The target is a bacterial type II toxin-antitoxin system mRNA interferase toxin of the RelE/StbE family.

Target sequence: MREVIITSSFKKDYKRLKRSARYNMDELQKVVEQLSISILPLAQKYRDHSLTGNLNYCRECHIRPDWLFIYRLDENDLVLVRTGSHSDLSNLQNG

Starting nanobody, numbered sequentially along the chain: QVQLQESGGGLVQPGGSLRLSCAASGTSFLSLAVGWYRQAPGKERELVASIFPRGLTSYAESVEGRFTISRDNVKNTLYLQMNSLKPEDTAMYYCRDIVGDSWGQGTQVTVSS

This is the structural model for those sequences.
Amino acid sequence: MREVIITSSFKKDYKRLKRSARYNMDELQKVVEQLSISILPLAQKYRDHSLTGNLNYCRECHIRPDWLFIYRLDENDLVLVRTGSHSDLSNLQNG
Amino acid sequence: QVQLQESGGGLVQPGGSLRLSCAASGTSFLSLAVGWYRQAPGKERELVASIFPRGLTSYAESVEGRFTISRDNVKNTLYLQMNSLKPEDTAMYYCRDIVGDSWGQGTQVTVSS
Repeated sequence: MREVIITSSFKKDYKRLKRSARYNMDELQKVVEQLSISILPLAQKYRDHSLTGNLNYCRECHIRPDWLFIYRLDENDLVLVRTGSHSDLSNLQNG
Repeated sequence: QVQLQESGGGLVQPGGSLRLSCAASGTSFLSLAVGWYRQAPGKERELVASIFPRGLTSYAESVEGRFTISRDNVKNTLYLQMNSLKPEDTAMYYCRDIVGDSWGQGTQVTVSS
């Protein structure tokens, strides 16, 4: 079992998307659940891949084509880093 | 803002049972995962059990087979059924929604002969 750890940036992202009502948050919850119990690899439709640069050690998957989820997966932890559209994540600074 | 109230703790003998409850008020659980944590004197808080929105559960190895987490979405209440209690289970027990920012006050469970 992995402990799910949530960053302050992810909390802001999550609350923003939930408030907008454009996103079915069950879809993100399914992926978080799969990662927490080690159902890997994720299905191909999620296009899960490693990131580089400032987000090295993170992975990115696509909940929907324009709905990204960035996370880090350790042996004991699942860290939720960011989520949102390409525009949301290209224009926001992770504090 | 979610407010959480734990209840159901108490003093029990080894081998006994307790059922903890966690009522959410103000709003529904925000729900990526919700869980029970515990903290024994002099130790760090540890995750004991978690439940996901779709009903999948997970347990710490030390409690697997003895504890059962459940959730009633109609009542906005999280439960922890604790069976076959041991002195090592003595701790303050807390519930938490991982999207939420705060811990409740907790409920004390004491297992002693």

All structures and binding effects described here are predicted by computation, not measured in a laboratory.

Trial 1 makes L30->F + S31->T in the binder's CDR1 and D101->N in its CDR3, and ranks lower than the start. Originally, binder L30 and S31 form backbone hydrogen bonds with target Y14 and Q29, and binder D101 forms salt bridges with target K11 and K15. Removing that negative charge may be costly, but the variant cannot be placed reliably on the target, so the cause is uncertain.

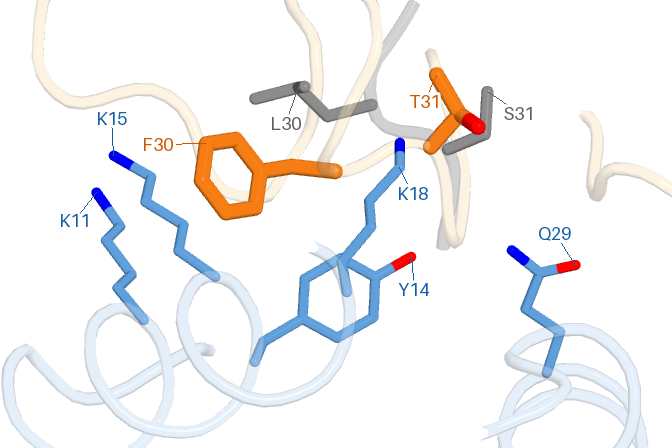
L30->F + S31->T overlaid on the earlier pose near target Y14 and Q29, with old side chains gray, new ones orange and target residues blue. Here and below, any dashes link polar atoms that lie close in one sampled model; only those that persist from model to model count as bonds in the text.

Trial 2, P53->K + R54->H + L56->F in CDR2, is expected to reduce affinity relative to the start. Binder P53 rests against target Q29, R54 against target K30 and E33, and L56 against target E33 and I37. Replacing the arginine could relieve repulsion from target K30, but the lysine adds a positive charge next door. No dependable binding mode emerges.

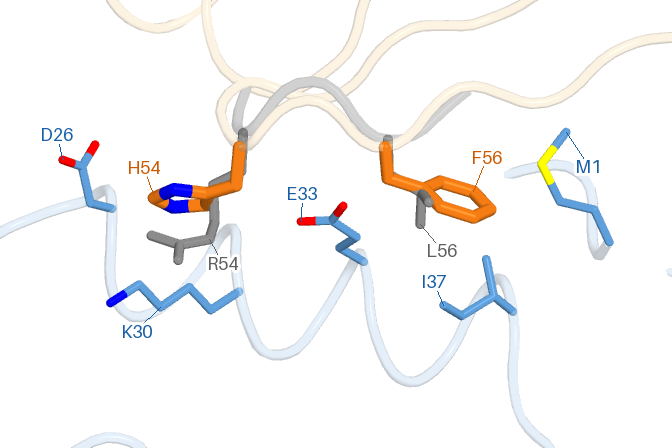
R54->H + L56->F, with target K30, E33 and I37.

Trial 3, R54->D + L56->G + S58->A in CDR2, is disfavored by the calculation. Aspartate might complement target K30, yet it could also repel target E33, and glycine removes the side chain that covered target I37. These remain inferences, since the variant's placement is unresolved.

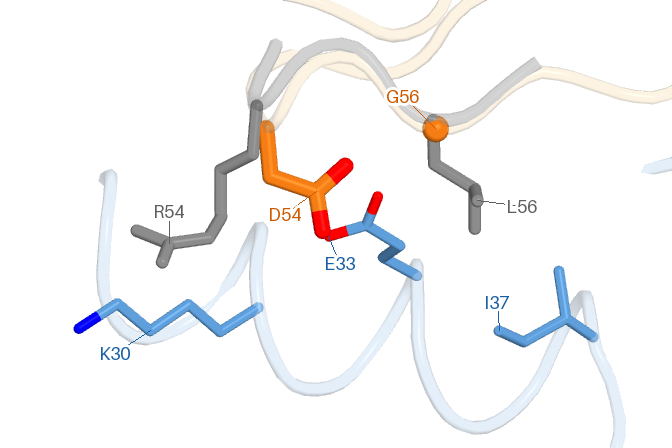
R54->D + L56->G overlaid on the earlier pose, beside target K30, E33 and I37.

Trial 4, F29->L + L30->I + L32->G in CDR1, comes out behind in the prediction, so the start remains the running best. Binder L32 lies against target F10, Y14 and Q29. Glycine would leave those aromatic rings less covered and loosen the loop, which may explain why no convincing complex is found.

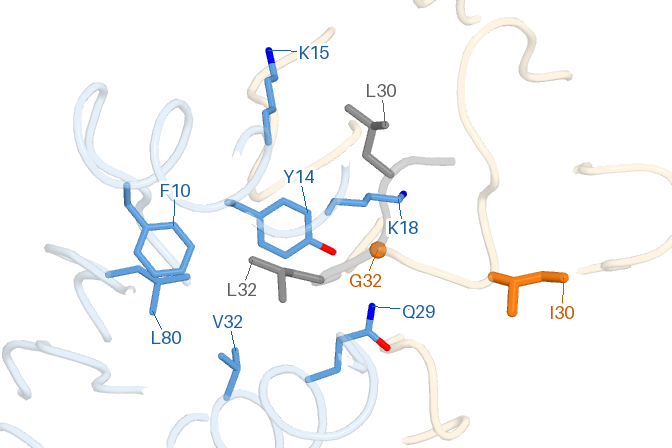
L30->I + L32->G overlaid on the earlier pose, near target F10, Y14 and Q29.

Trial 5, I98->V + V99->F + G100->S in CDR3, is expected to enhance affinity greatly and becomes the running best. Binder residue 98 keeps its contact with target V4 and adds I6. Where binder V99 met target Y14 and K15, F99 spans I6, K11 and Y14, and it supplies the backbone hydrogen bond to K11 formerly made by binder G100. S100 has no lasting contact.

An aromatic ring plausibly suits this surface of tyrosine, isoleucine and lysine methylenes, though no substitution is isolated. Elsewhere, binder Y37 in the framework gains a hydrogen bond to target E3, binder A33 meets target V4, and binder R96 no longer sits near the like charge of target K11.

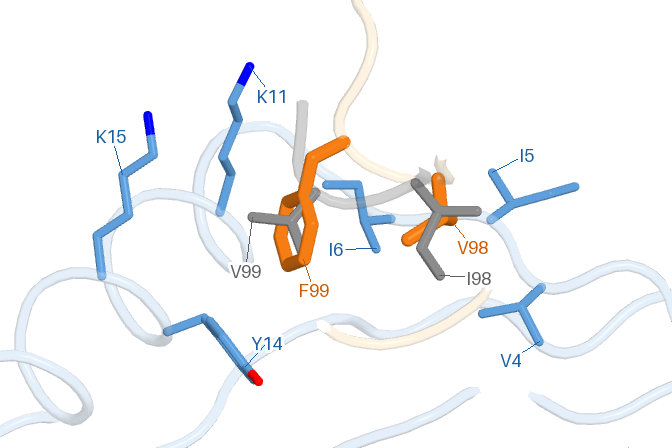
I98->V + V99->F, with target V4, I6, K11 and Y14.

Trial 6, F52->S + P53->H + Y59->F in CDR2, ranks far lower than the new running best. Binder F52 lies across the target helix at E33 and S36, with binder P53 against target Q29. Serine offers much less surface than a phenyl ring, a likely cost, although the variant has no trustworthy pose to inspect.

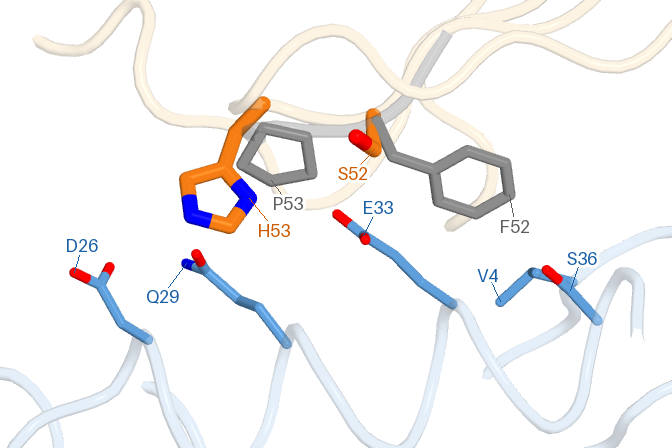
F52->S + P53->H overlaid on the earlier pose, near target Q29, E33 and S36.

Trial 7 combines S31->T + A33->G in CDR1 with S58->G in CDR2. It comes out ahead in the prediction, and all three are carried forward. Binder T31 retains the backbone hydrogen bond to target Q29 and adds contact with Y14, plausibly through its extra methyl group. The glycines give up packing against target V4 and M1, but may let neighbors settle closer.

Binder F52 now reaches target I37, F99 reaches target K15, and R96 forms a salt bridge with target E3. Binder R54 is no longer close to target K30. In exchange, binder L32 loses target Q29, and D101 loses its salt bridge to target K11.

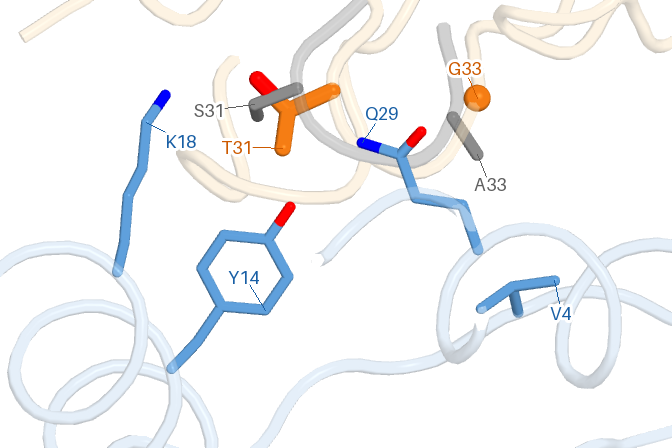
S31->T + A33->G, with target V4, Y14 and Q29.

Trial 8, L32->P + Y59->F + F99->Y, changes all three CDRs and is expected to give a much weaker binder. Proline trades the leucine's contact with target F10 for Q29 and V32, and binder T31 loses its backbone hydrogen bond, suggesting a distorted loop. Binder Y99 keeps target I6 and Y14 but loses K11 and K15.

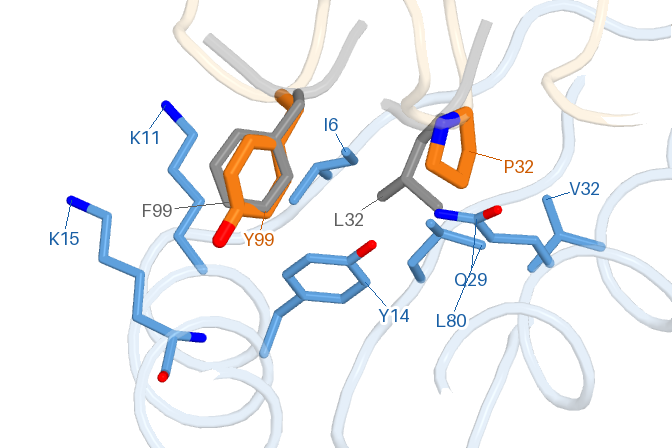
L32->P + F99->Y, with target I6, Y14, Q29 and V32.

Trial 9, F52->K + Y59->D + F99->H, is strongly disfavored by the calculation. Binder F52 covers target V4, E33, S36 and I37, while F99 covers target I6, K11, Y14 and K15. Charged or polar replacements probably suit these partly nonpolar patches poorly, and no reliable arrangement is predicted.

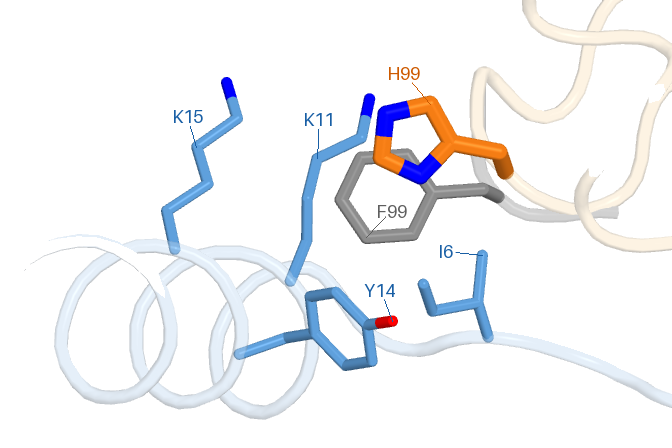
F99->H overlaid on the earlier pose, among target I6, K11, Y14 and K15.

Trial 10, V34->A + D101->N in CDR1 and CDR3, ranks higher and becomes the running best. Binder residue 34 has no persistent target contact in either form, residue 101 only grazes target I6, and binder R54 loses a backbone hydrogen bond to target E33. The contacts do not explain the gain. Unlike in trial 1, however, D101 has no salt bridges left to lose.

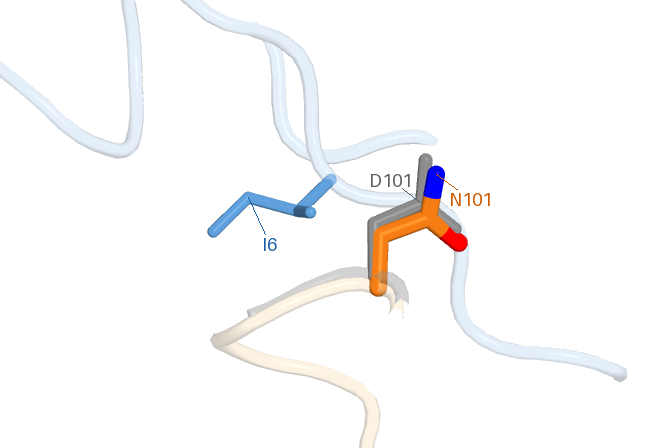
D101->N beside target I6.

Trial 11, T31->Y + L32->H + V98->L, falls far behind in the prediction. In the running best, binder T31 and L32 sit against target Y14, L32 also meets target F10, and V98 meets target V4. Added bulk and a polar histidine may disrupt this fit, but the variant's position is too uncertain to tell.

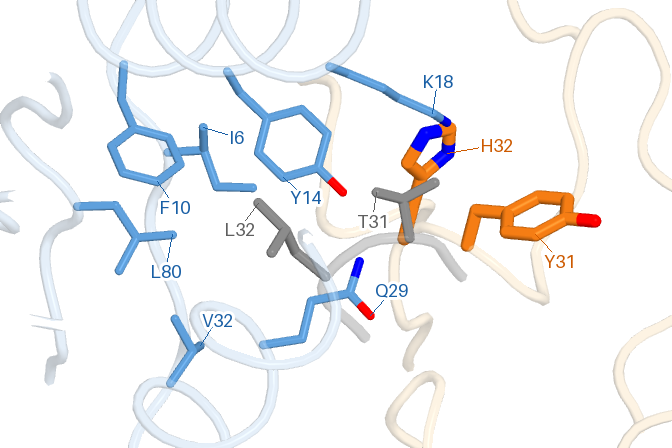
T31->Y + L32->H, with target F10, Y14 and Q29.

Trial 12, P53->L + Y59->H in CDR2, is expected to reduce affinity. Before and after, these positions only brush target Q29 and M1, respectively. Binder F52, however, loses target V4, so the rigid proline may help by holding its neighbor in place.

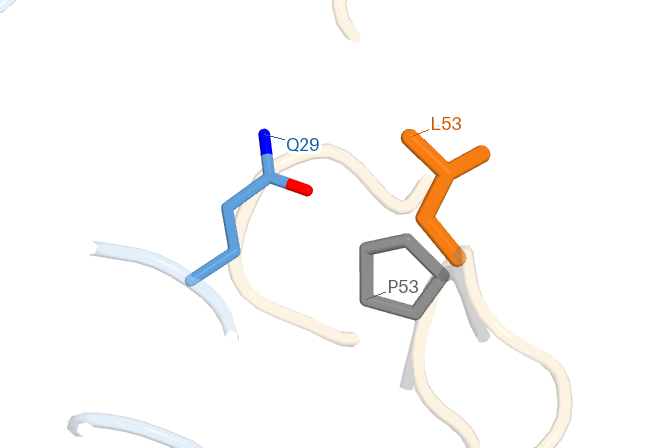
P53->L beside target Q29.

Trial 13, Y59->R + V98->I + F99->I, ranks lower. Binder residue 59 stays peripheral and residue 98 still meets target V4. I99 keeps target I6 and Y14 but loses K11 and K15, suggesting that a branched aliphatic chain cannot match the ring's reach. Binder L32 also loses target F10.

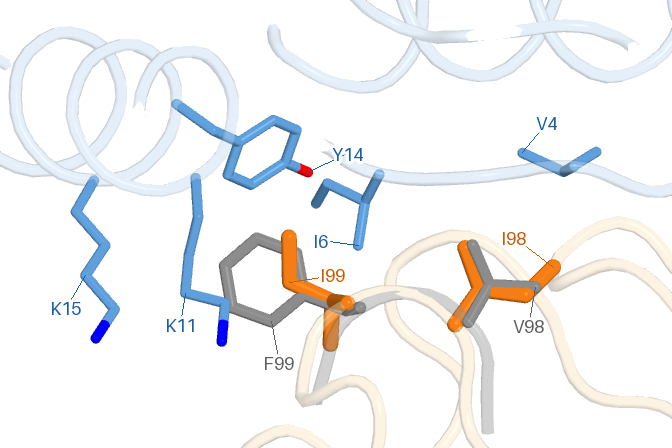
V98->I + F99->I, with target V4, I6, K11, Y14 and K15.

Trial 14, T57->Y + F99->L + S100->K, is expected to reduce affinity sharply. Binder residues 57 and 100 remain marginal. L99 makes a backbone hydrogen bond to target K11, but its packing shrinks to Y14. Although binder N101 gains target I6, binder T31 loses its hydrogen bond, L32 loses target F10 and L56 loses target I37, suggesting a poorer fit across the loops.

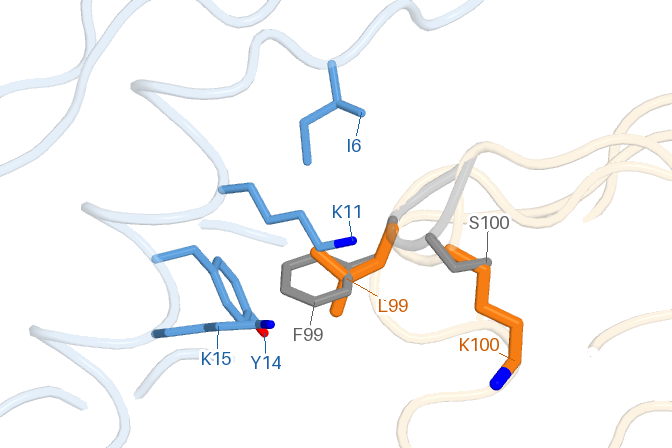
F99->L + S100->K, with target I6, K11, Y14 and K15.

Trial 15, L56->M + G58->L + F99->H, ranks far lower. It alters the binder leucine lying on target E33 and I37, adds bulk nearby, and puts a smaller, more polar ring at 99. As in trial 9, which shares F99->H, no credible complex emerges, though neither trial isolates the histidine.

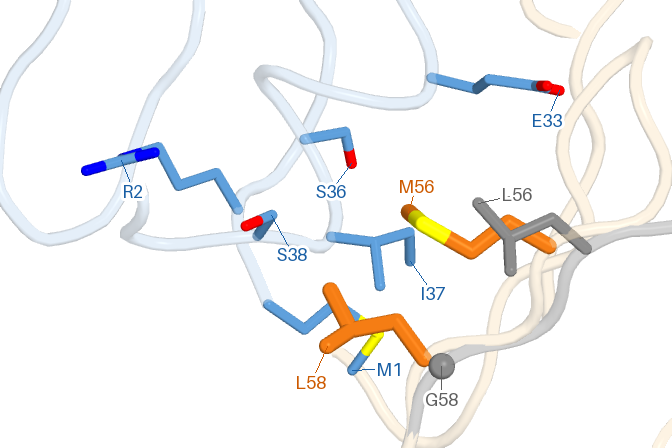
L56->M + G58->L overlaid on the earlier pose, near target M1, E33 and I37.

Trial 16, T31->Q + F52->H + G58->L, is disfavored by the calculation. Binder Q31 trades packing against target Y14 for a hydrogen bond to K18, and binder L58 gains packing against target M1, S36 and I37. H52, however, retains only target E33. The new contacts apparently fail to make up for the lost nonpolar ones.

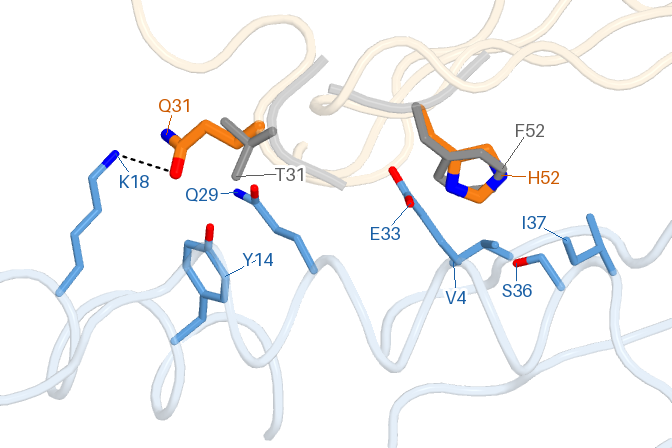
T31->Q + F52->H, with target V4, Y14, K18, E33 and I37.

Trial 17, R54->A + F99->L, is expected to yield a weaker binder. Binder residue 54 hardly engages target E33 either way, while leucine at 99 again covers only target Y14. Binder L32 shifts from target F10 to Q29, and the binder's T31 hydrogen bond and R96 salt bridge disappear. The resemblance to trial 14 points toward the shared leucine.

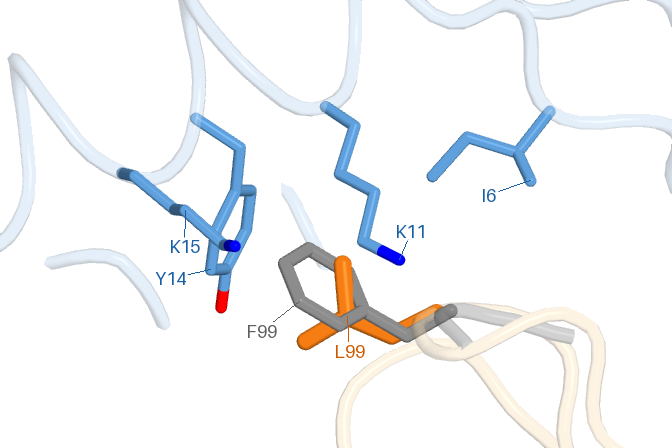
F99->L among target I6, K11, Y14 and K15.

Trial 18, S50->Y + P53->F in CDR2, comes out far behind in the prediction. The new rings turn glancing contacts with target M1 and Q29 into fuller ones, but binder L32, L47 and F52 lose target Y14, E3 and V4, respectively. Bulk here may prop the two surfaces apart.

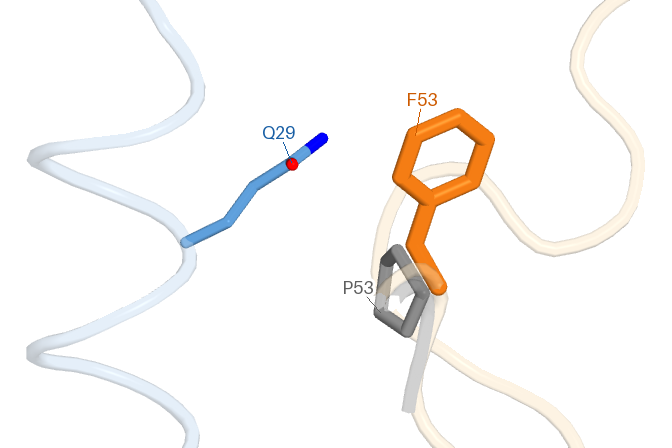
P53->F beside target Q29.

Trial 19, L56->K + V98->M + S100->W, ranks lower. Binder residues 56 and 98 keep their partners, W100 reaches target K15, and L30 gains a backbone hydrogen bond to target Q29. These gains seem to be outweighed as binder L32 leaves target F10 and Y14 and binder R96 loses its salt bridge to target E3.

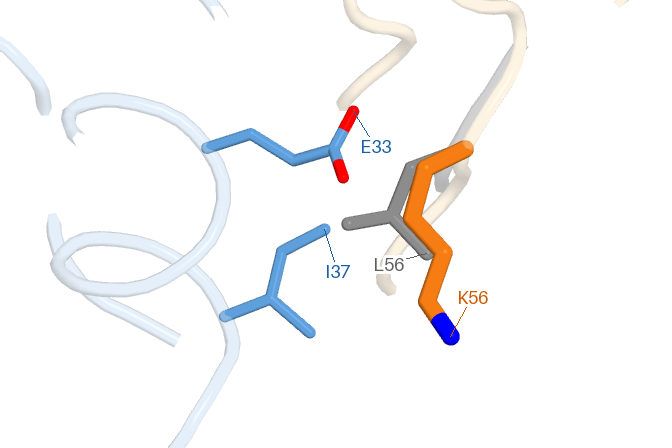
L56->K beside target E33 and I37.

The overall best design comes from trial 10 and carries S31->T + A33->G + V34->A + S58->G + I98->V + V99->F + G100->S + D101->N. It ranks far higher than the start, and its interface is predicted with confidence.

Final sequence: QVQLQESGGGLVQPGGSLRLSCAASGTSFLTLGAGWYRQAPGKERELVASIFPRGLTGYAESVEGRFTISRDNVKNTLYLQMNSLKPEDTAMYYCRDVFSNSWGQGTQVTVSS

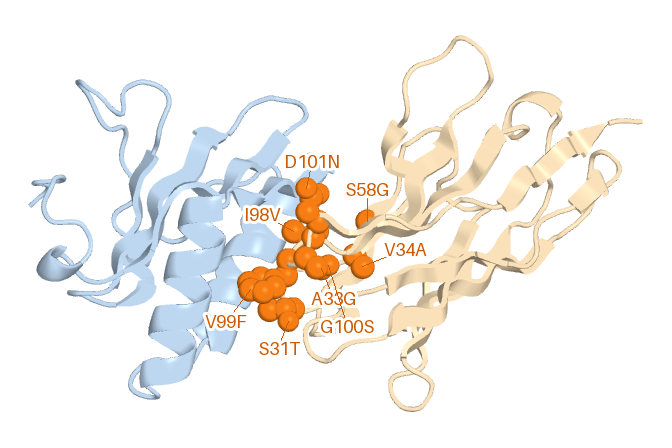
The final complex, with the target pale blue, the binder pale orange and side chains that differ from the start as orange spheres.

Against this target, the predictions favor nonpolar packing from all three CDRs. Phenylalanine at binder 99 spans target I6, K11, Y14 and K15, beside a compact valine at 98 on target V4. Phenylalanine at binder 52 covers target V4, E33, S36 and I37, supported by leucine at 56. Leucine at binder 32 meets target F10 and Y14, and threonine at 31 touches Y14 while keeping a backbone hydrogen bond to target Q29. Target E3 provides a polar anchor, pairing with binder R96, hydrogen bonding to binder Y37 and resting against binder L47.

The predictions favor designs with small residues at binder 33, 34 and 58 and with proline kept at 53. They disfavor designs that replace either phenylalanine with an aliphatic or more polar residue, put glycine, proline or histidine at 32, or add peripheral bulk at the expense of central contacts. Because every trial combines substitutions, each of these single-position preferences is an inference.